# Reviewing a minibinder against a HicB-like antitoxin

The surface this binder covers has two parts. One is a stretch of strands and loops with acidic side chains along its edge. The other is the face of a helix, where nonpolar side chains lie among charged and polar ones. Both belong to a HicB-like antitoxin domain-containing protein, which the 81-residue minibinder meets with its second and third helices and the loop between them.

Target sequence: MVTRRFTVVLELAGEGGFIVKCLELPVATQGETREEVLKNIKEAIEGYLEVKAQLLHRKIRGEKVEVVVEAPSALLAGS

Starting binder: SKREKRRALKFLSRLERQINKLAKKAKKLENKRIARLLLRFVKRFKKDIKRLSKYPSVSKETKEELESELKKIADLVKELE

In silico complex, binder last:
């Protein structure tokens, strides 16, 4: 289990409440209050990552190789 | 307005029908852990629909996000079939 940081953007919805979108993953959610939507997006990100991890384990064939790269810090979660 | 509300409810009803079809597919997946995870996405989506049905209208931004989320769930189900 590894702690990771993700960037989310809060928006006021036209009908009321909030829309929250993750910048790094195709995950978004909605809710009535700021506190509610932040809880919702955290849960949604965790669920999405779990599904993607299961898909990756089922589809990996061949040798796994890790590479080290330099990347802009704005693209990395948890900085 | 009554017209905006009617349109919103029609839109939400269409999405609910689509998400229910995805739920049926997810329940048939061989991997029960993955099926449960996908059904949690479905449950959250339906909770959002129920919440939005109480508003007088649904904004364009919210409609776009709901369509995007539905597509995301559909793509995941298709990949896992």
């Amino acid at each position: 289990m590894v702690t990771r940081r993700f960037t989310v953007v809060l928006e006021l919805a036209g009908e009321g409440g909030f829309i929250v979108k993750c910048l790094e993953l195709p995950v978004a959610t909605q809710g009535e209050t700021r506190e509610e939507v932040l809880k919702n997006i955290k849960e949604a990100i965790e669920g999405y990552l779990e599904v993607k991890a299961q898909l990756l384990h089922r589809k990996i064939r061949g040798e796994k190789v890790e590479v080290v790269v330099e990347a802009p810090s704005a693209l990395l979660a948890g900085s | 307005s009554k017209r905006e509300k009617r349109r919103a409810l029609k839109f939400l009803s269409r999405l609910e029908r689509q998400i229910n079809k995805l739920a049926k597919k997810a329940k048939k997946l061989e991997n029960k852990r993955i099926a449960r995870l996908l059904l949690r996405f479905v449950k959250r989506f339906k909770k959002d629909i129920k919440r939005l049905s109480k508003y007088p209208s649904v904004s364009k931004e919210t409609k776009e996000e709901l369509e995007s989320e539905l597509k995301k769930i559909a793509d995941l189900v298709k990949e896992l079939e």

All structures and outcomes here come from computation, and none is measured. Each step makes one substitution in the template, meaning the best binder up to that point.

## Step 1: Y to K at position 55

In the binder's loop, Y55 rests against target E15 and G16 and hydrogen-bonds to E32. Introducing lysine increases predicted affinity, and this variant becomes the template. K55 forms a salt bridge with E32 and hydrogen-bonds to the backbone of E15 and G16. A positive charge probably suits this acidic edge better than a neutral ring.

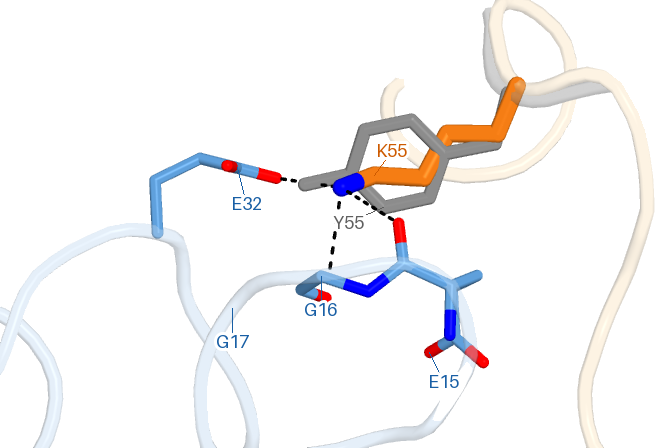
Y to K at position 55, with the old side chain gray, the new one orange, and target E15, G16, G17 and E32 blue. Only one of the repeated predictions is pictured each time, with dashes for its possible hydrogen bonds; only those that persist from model to model count as bonds in the text.

## Step 2: R to H at position 51

R51, on binder helix 2, hydrogen-bonds to target Q30, lies against G31 and forms a salt bridge with E32. Histidine is a large predicted regression from the template, so arginine stays. H51 hydrogen-bonds to E32, but it is shorter and mostly uncharged, and losing the salt bridge is the likely cost.

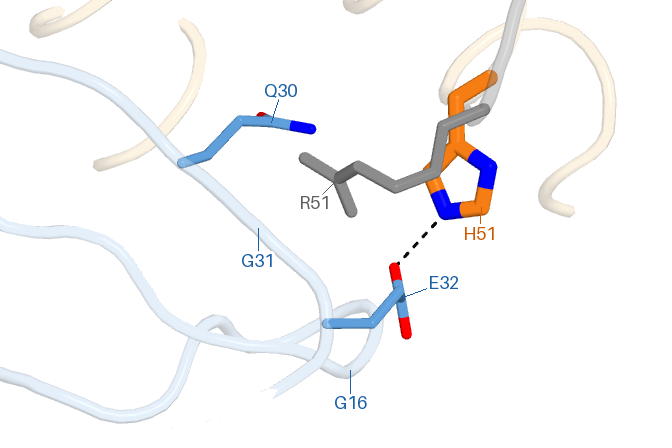
R to H at position 51, beside target Q30, G31 and E32.

## Step 3: K to R at position 72

K72, on binder helix 3, leans on target Y48. If arginine took its place, binding would be expected to stay about the same, so the template keeps lysine. R72 instead touches target P26 and V27 and hydrogen-bonds to the P26 backbone, apparently an even trade.

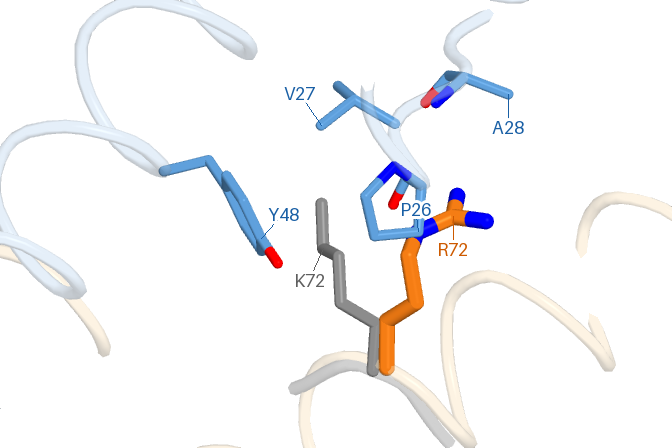
K to R at position 72, near target P26, V27 and Y48.

## Step 4: L to E at position 76

L76, on binder helix 3, sits against V51 of the target helix. Introducing glutamate sharply decreases predicted affinity, and leucine is retained. The variant cannot be placed reliably on the target, so its contacts are unknown. A charge is plausibly costly to bury against this nonpolar patch.

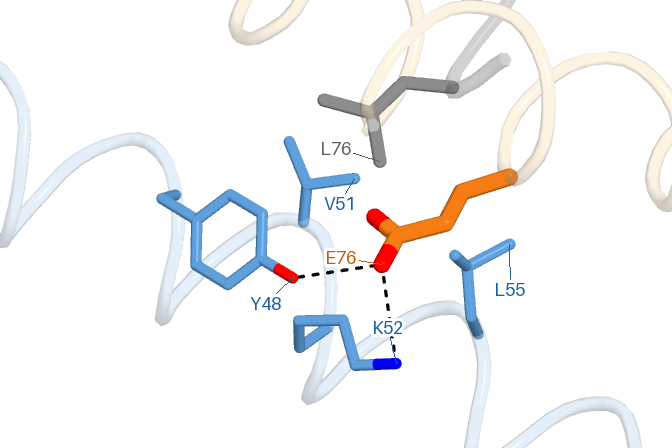
L to E at position 76, with target Y48, V51, K52 and L55.

## Step 5: T to Y at position 62

T62, early in binder helix 3, touches and hydrogen-bonds to target E15. With tyrosine, the prediction falls far below the template, which stands. Y62 reaches target I19, A28, Q30 and the T29 backbone, but the binder shifts and its F41 leaves target G47 and Y48. The ring seems too bulky for the original fit, and the bond to E15 is gone.

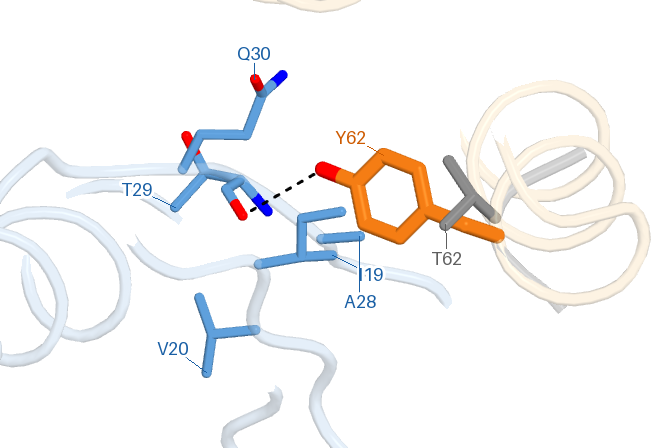
T to Y at position 62, with the old binder laid onto the new pose near target I19, A28, T29 and Q30.

## Step 6: R to L at position 51

This substitution also replaces binder R51, the partner of target Q30, G31 and E32. With leucine here, binding is predicted to be severely compromised, and arginine remains. No dependable arrangement of the complex emerges. Leucine cannot form a salt bridge, which fits the inference that E32 calls for a positive partner here.

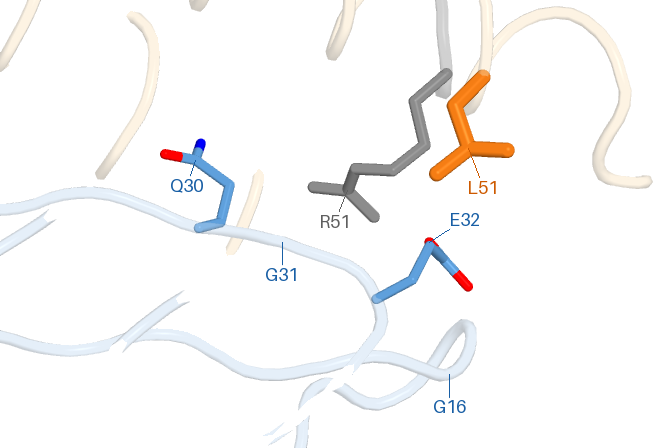
R to L at position 51, with target Q30, G31 and E32.

## Step 7: E to S at position 61

E61, on binder helix 3, contacts target I19 and hydrogen-bonds to the G14 backbone. Introducing serine leaves predicted affinity essentially unchanged, and it is not adopted. S61 only grazes target E11 and I19, suggesting that the glutamate's contacts bring little net benefit.

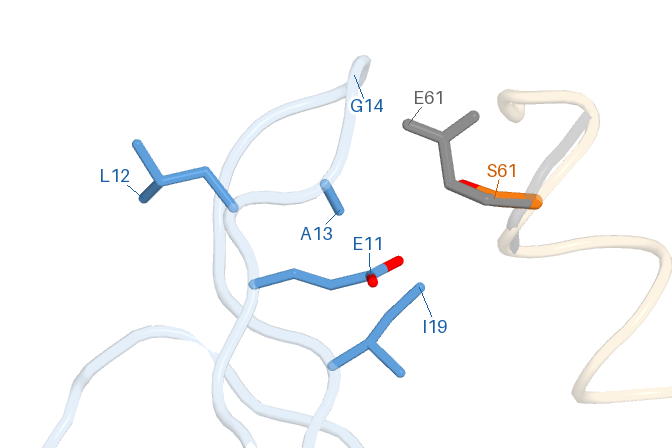
E to S at position 61, near target E11, G14 and I19.

## Step 8: E to N at position 65

In the template, E65 of binder helix 3 lies against target A28. Asparagine is a predicted improvement and is carried forward. N65 touches target I19 and hydrogen-bonds to Q30 and the T29 backbone. Binder D48 and E69 also gain bonds to Q30, while R51 loses its own. An amide both donates and accepts hydrogen bonds, which may suit this strand better than a carboxylate.

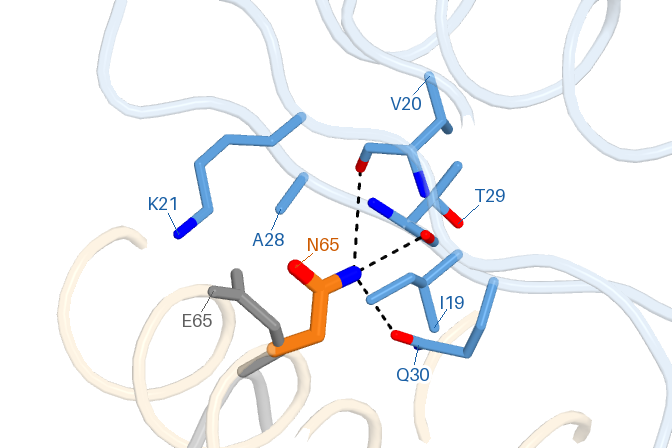
E to N at position 65, facing target I19, A28, T29 and Q30.

## Step 9: L to K at position 37

L37, on binder helix 2, rests on target E50 and V51. If lysine replaced it, modelled binding would hardly move, so leucine stays. K37 gives up V51 and forms a salt bridge with E50, and the two effects may cancel.

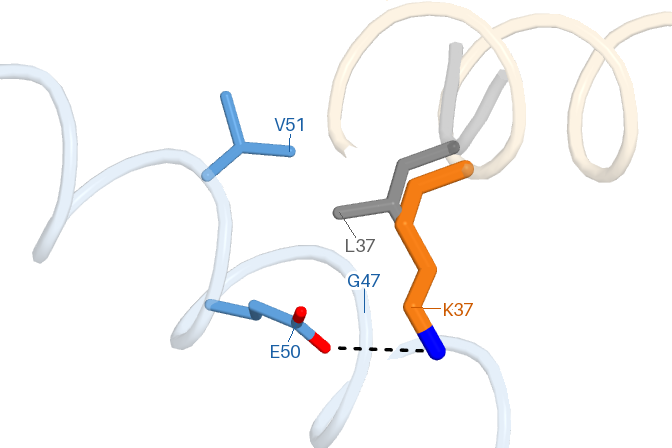
L to K at position 37, beside target G47, E50 and V51.

## Step 10: E to K at position 69

E69, on binder helix 3, hydrogen-bonds to target Q30. Lysine marks a steep predicted regression and is set aside. K69 makes only glancing contact with target A28, T29 and Q30. Binder D48 also loses its bond to Q30, and K55 and E61 lose backbone bonds to target G16 and G14. Reversing the charge appears to unsettle a wider polar network.

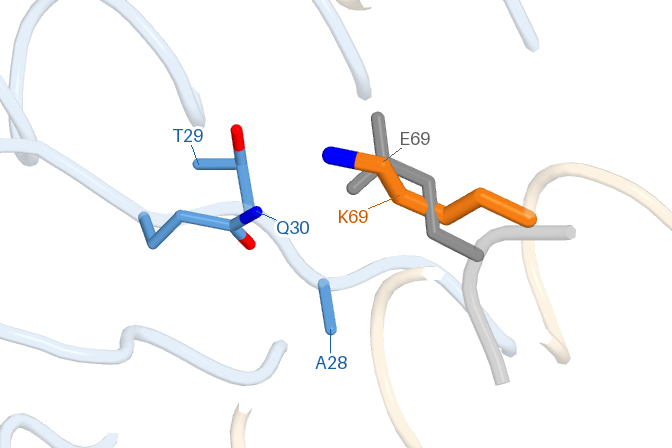
E to K at position 69, near target A28, T29 and Q30.

## Step 11: K to M at position 72

Binder K72 now contacts target V27 and Y48. With methionine in its place, binding is expected to improve, and M72 joins the template. It settles against target P26 and Y48, while binder F41 gains contact with target A44. Arginine also reaches P26 without benefit, so the advantage probably lies in placing an uncharged, nonpolar chain against these rings.

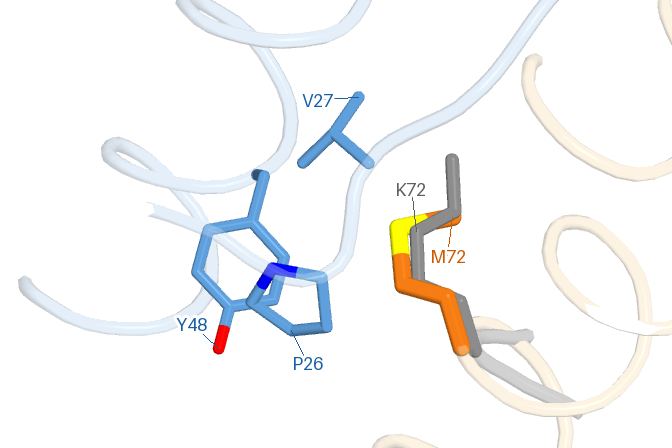
K to M at position 72, with target P26, V27 and Y48.

## Step 12: K to R at position 55

Binder K55 pairs with target E32 and bonds to the backbone of E15 and G16. Introducing arginine leaves computed affinity about level, so lysine is kept. R55 preserves the salt bridge and the E15 bond but not the G16 bond, suggesting that the shared charge matters most.

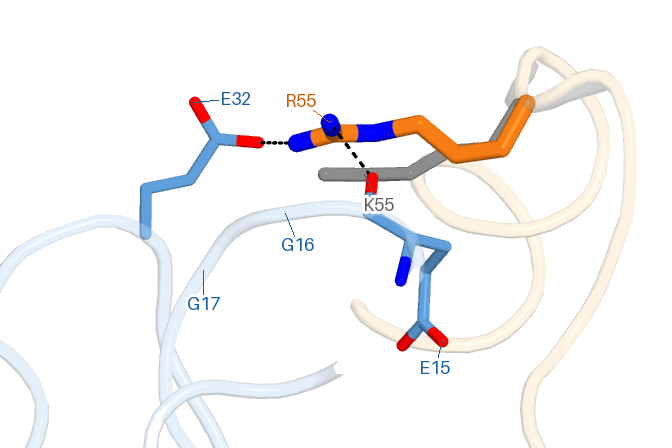
K to R at position 55, beside target E15, G16 and E32.

## Step 13: I to Y at position 34

I34, on binder helix 2, touches target Q54. Tyrosine registers no real predicted change from the template and is not taken up. Y34 spreads over target E50, V51 and Q54 and hydrogen-bonds to Q54. Binder F41 meanwhile loses contact with target Y48, which may offset the gain.

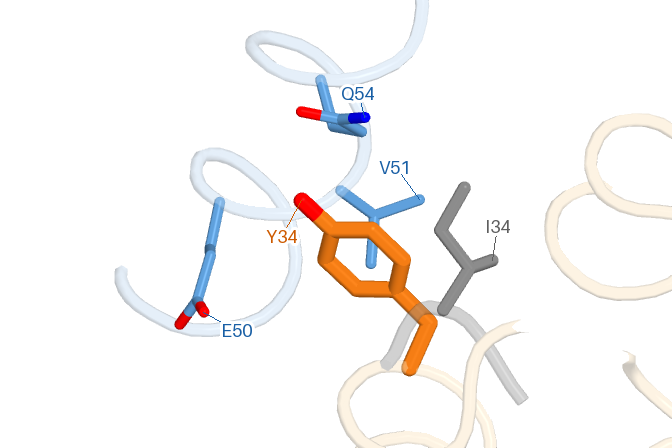
I to Y at position 34, facing target E50, V51 and Q54.

## Step 14: E to D at position 61

Binder E61 contacts target I19 and the G14 backbone, and sits against the like-charged E11. If it were shortened to aspartate, predicted binding would be largely untouched, so the template holds. D61 loses the favorable contacts and remains near E11, again implying that those contacts count for little.

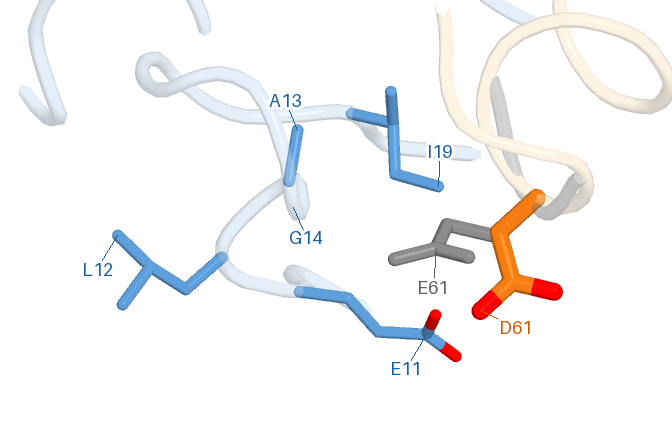
E to D at position 61, with target E11, G14 and I19.

## Step 15: T to I at position 62

Binder T62 still hydrogen-bonds to target E15. Introducing isoleucine decreases predicted affinity, and threonine stays. I62 contacts target A13, I19 and Q30 but has no hydroxyl to offer E15, and binder L52, K55 and S59 each lose a contact with target E15 or G16. As with tyrosine, added packing seems not to repay a poorer hold on that edge.

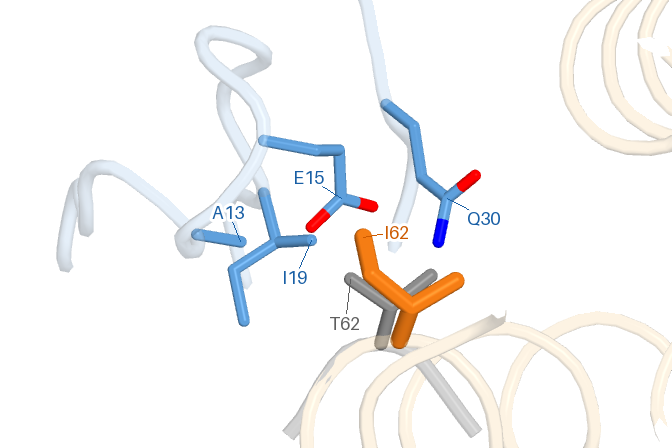
T to I at position 62, near target A13, E15, I19 and Q30.

## Step 16: S to I at position 68

S68, on binder helix 3, just brushes target A28. Isoleucine is predicted to be on a par with the template, so serine remains. Both I68 and binder E69 now rest on A28, but covering so small a side chain may add little.

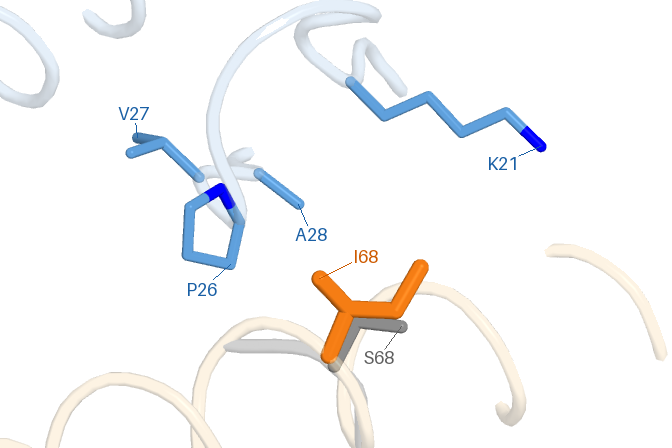
S to I at position 68, beside target K21, P26, V27 and A28.

## Step 17: R to Y at position 44

R44, on binder helix 2, hydrogen-bonds to target N40 and forms a salt bridge with E43. If tyrosine stood here, binding would be expected to stay much the same, and arginine is retained. Y44 scarcely reaches E43, and the contacts do not clearly explain why that loss is tolerated.

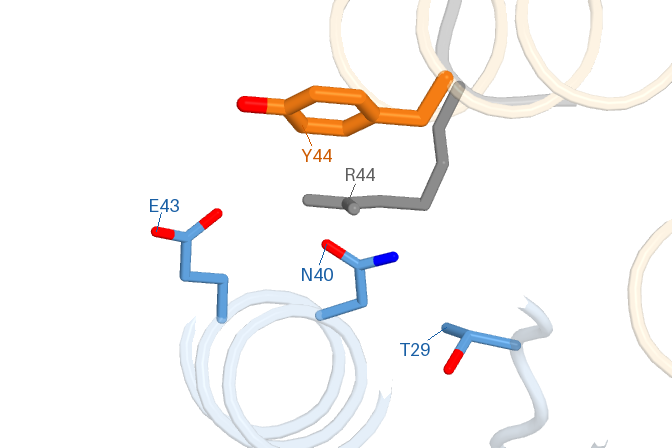
R to Y at position 44, with target T29, N40 and E43.

## Step 18: L to S at position 80

L80, at the tip of binder helix 3, lies against target L55. Introducing serine increases predicted affinity, and the substitution is kept. S80 makes a backbone hydrogen bond with target R58, while binder I34 gains contact with L55 and binder E79 loses it. Hydrogen bonds around target Q30 also rearrange. A smaller residue may let the helix end settle differently, though the contacts leave the cause uncertain.

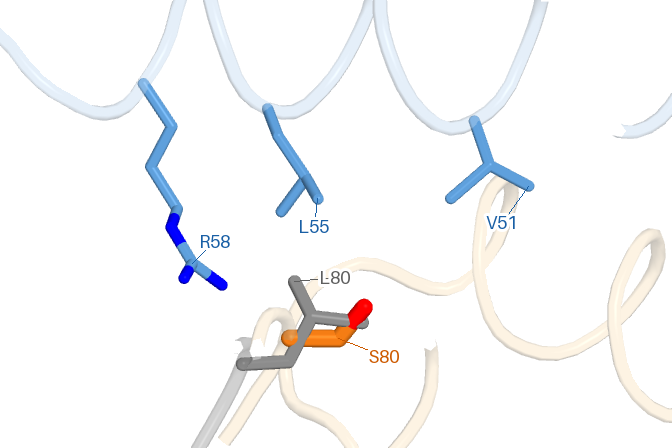
L to S at position 80, near target V51, L55 and R58.

## K55, N65, M72 and S80 together

The best design overall combines Y to K at position 55, E to N at position 65, K to M at position 72 and L to S at position 80. It is predicted to bind far better than the starting binder, with a confidently modelled interface.

Final binder: SKREKRRALKFLSRLERQINKLAKKAKKLENKRIARLLLRFVKRFKKDIKRLSKKPSVSKETKENLESELKMIADLVKESE

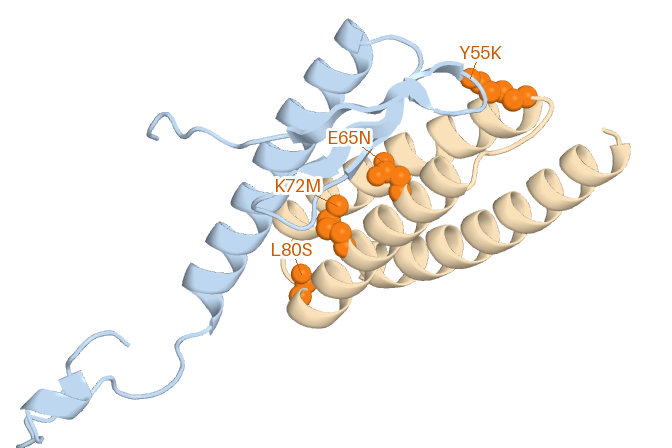
The whole final complex, with the target pale blue, the binder pale orange and the side chains that differ from the start as orange spheres.

At the target's acidic edge, the predictions favor long, positive side chains facing E32: arginine at binder position 51, and lysine or arginine at 55. They also favor a small, hydrogen-bonding threonine at 62 for target E15. Along the strand bearing target T29 and Q30, they prefer asparagine at binder position 65 and glutamate at 69. Against target P26, Y48 and V51, the preference turns nonpolar, with methionine at binder position 72 and leucine at 76, while serine outranks leucine at 80.

Binder positions 34, 37, 44, 61 and 68 tolerate the substitutions tried without gaining from them. The predictions argue against removing the charge at 51, putting a larger, more hydrophobic residue at 62, reversing the charge at 69 or placing an acid at 76.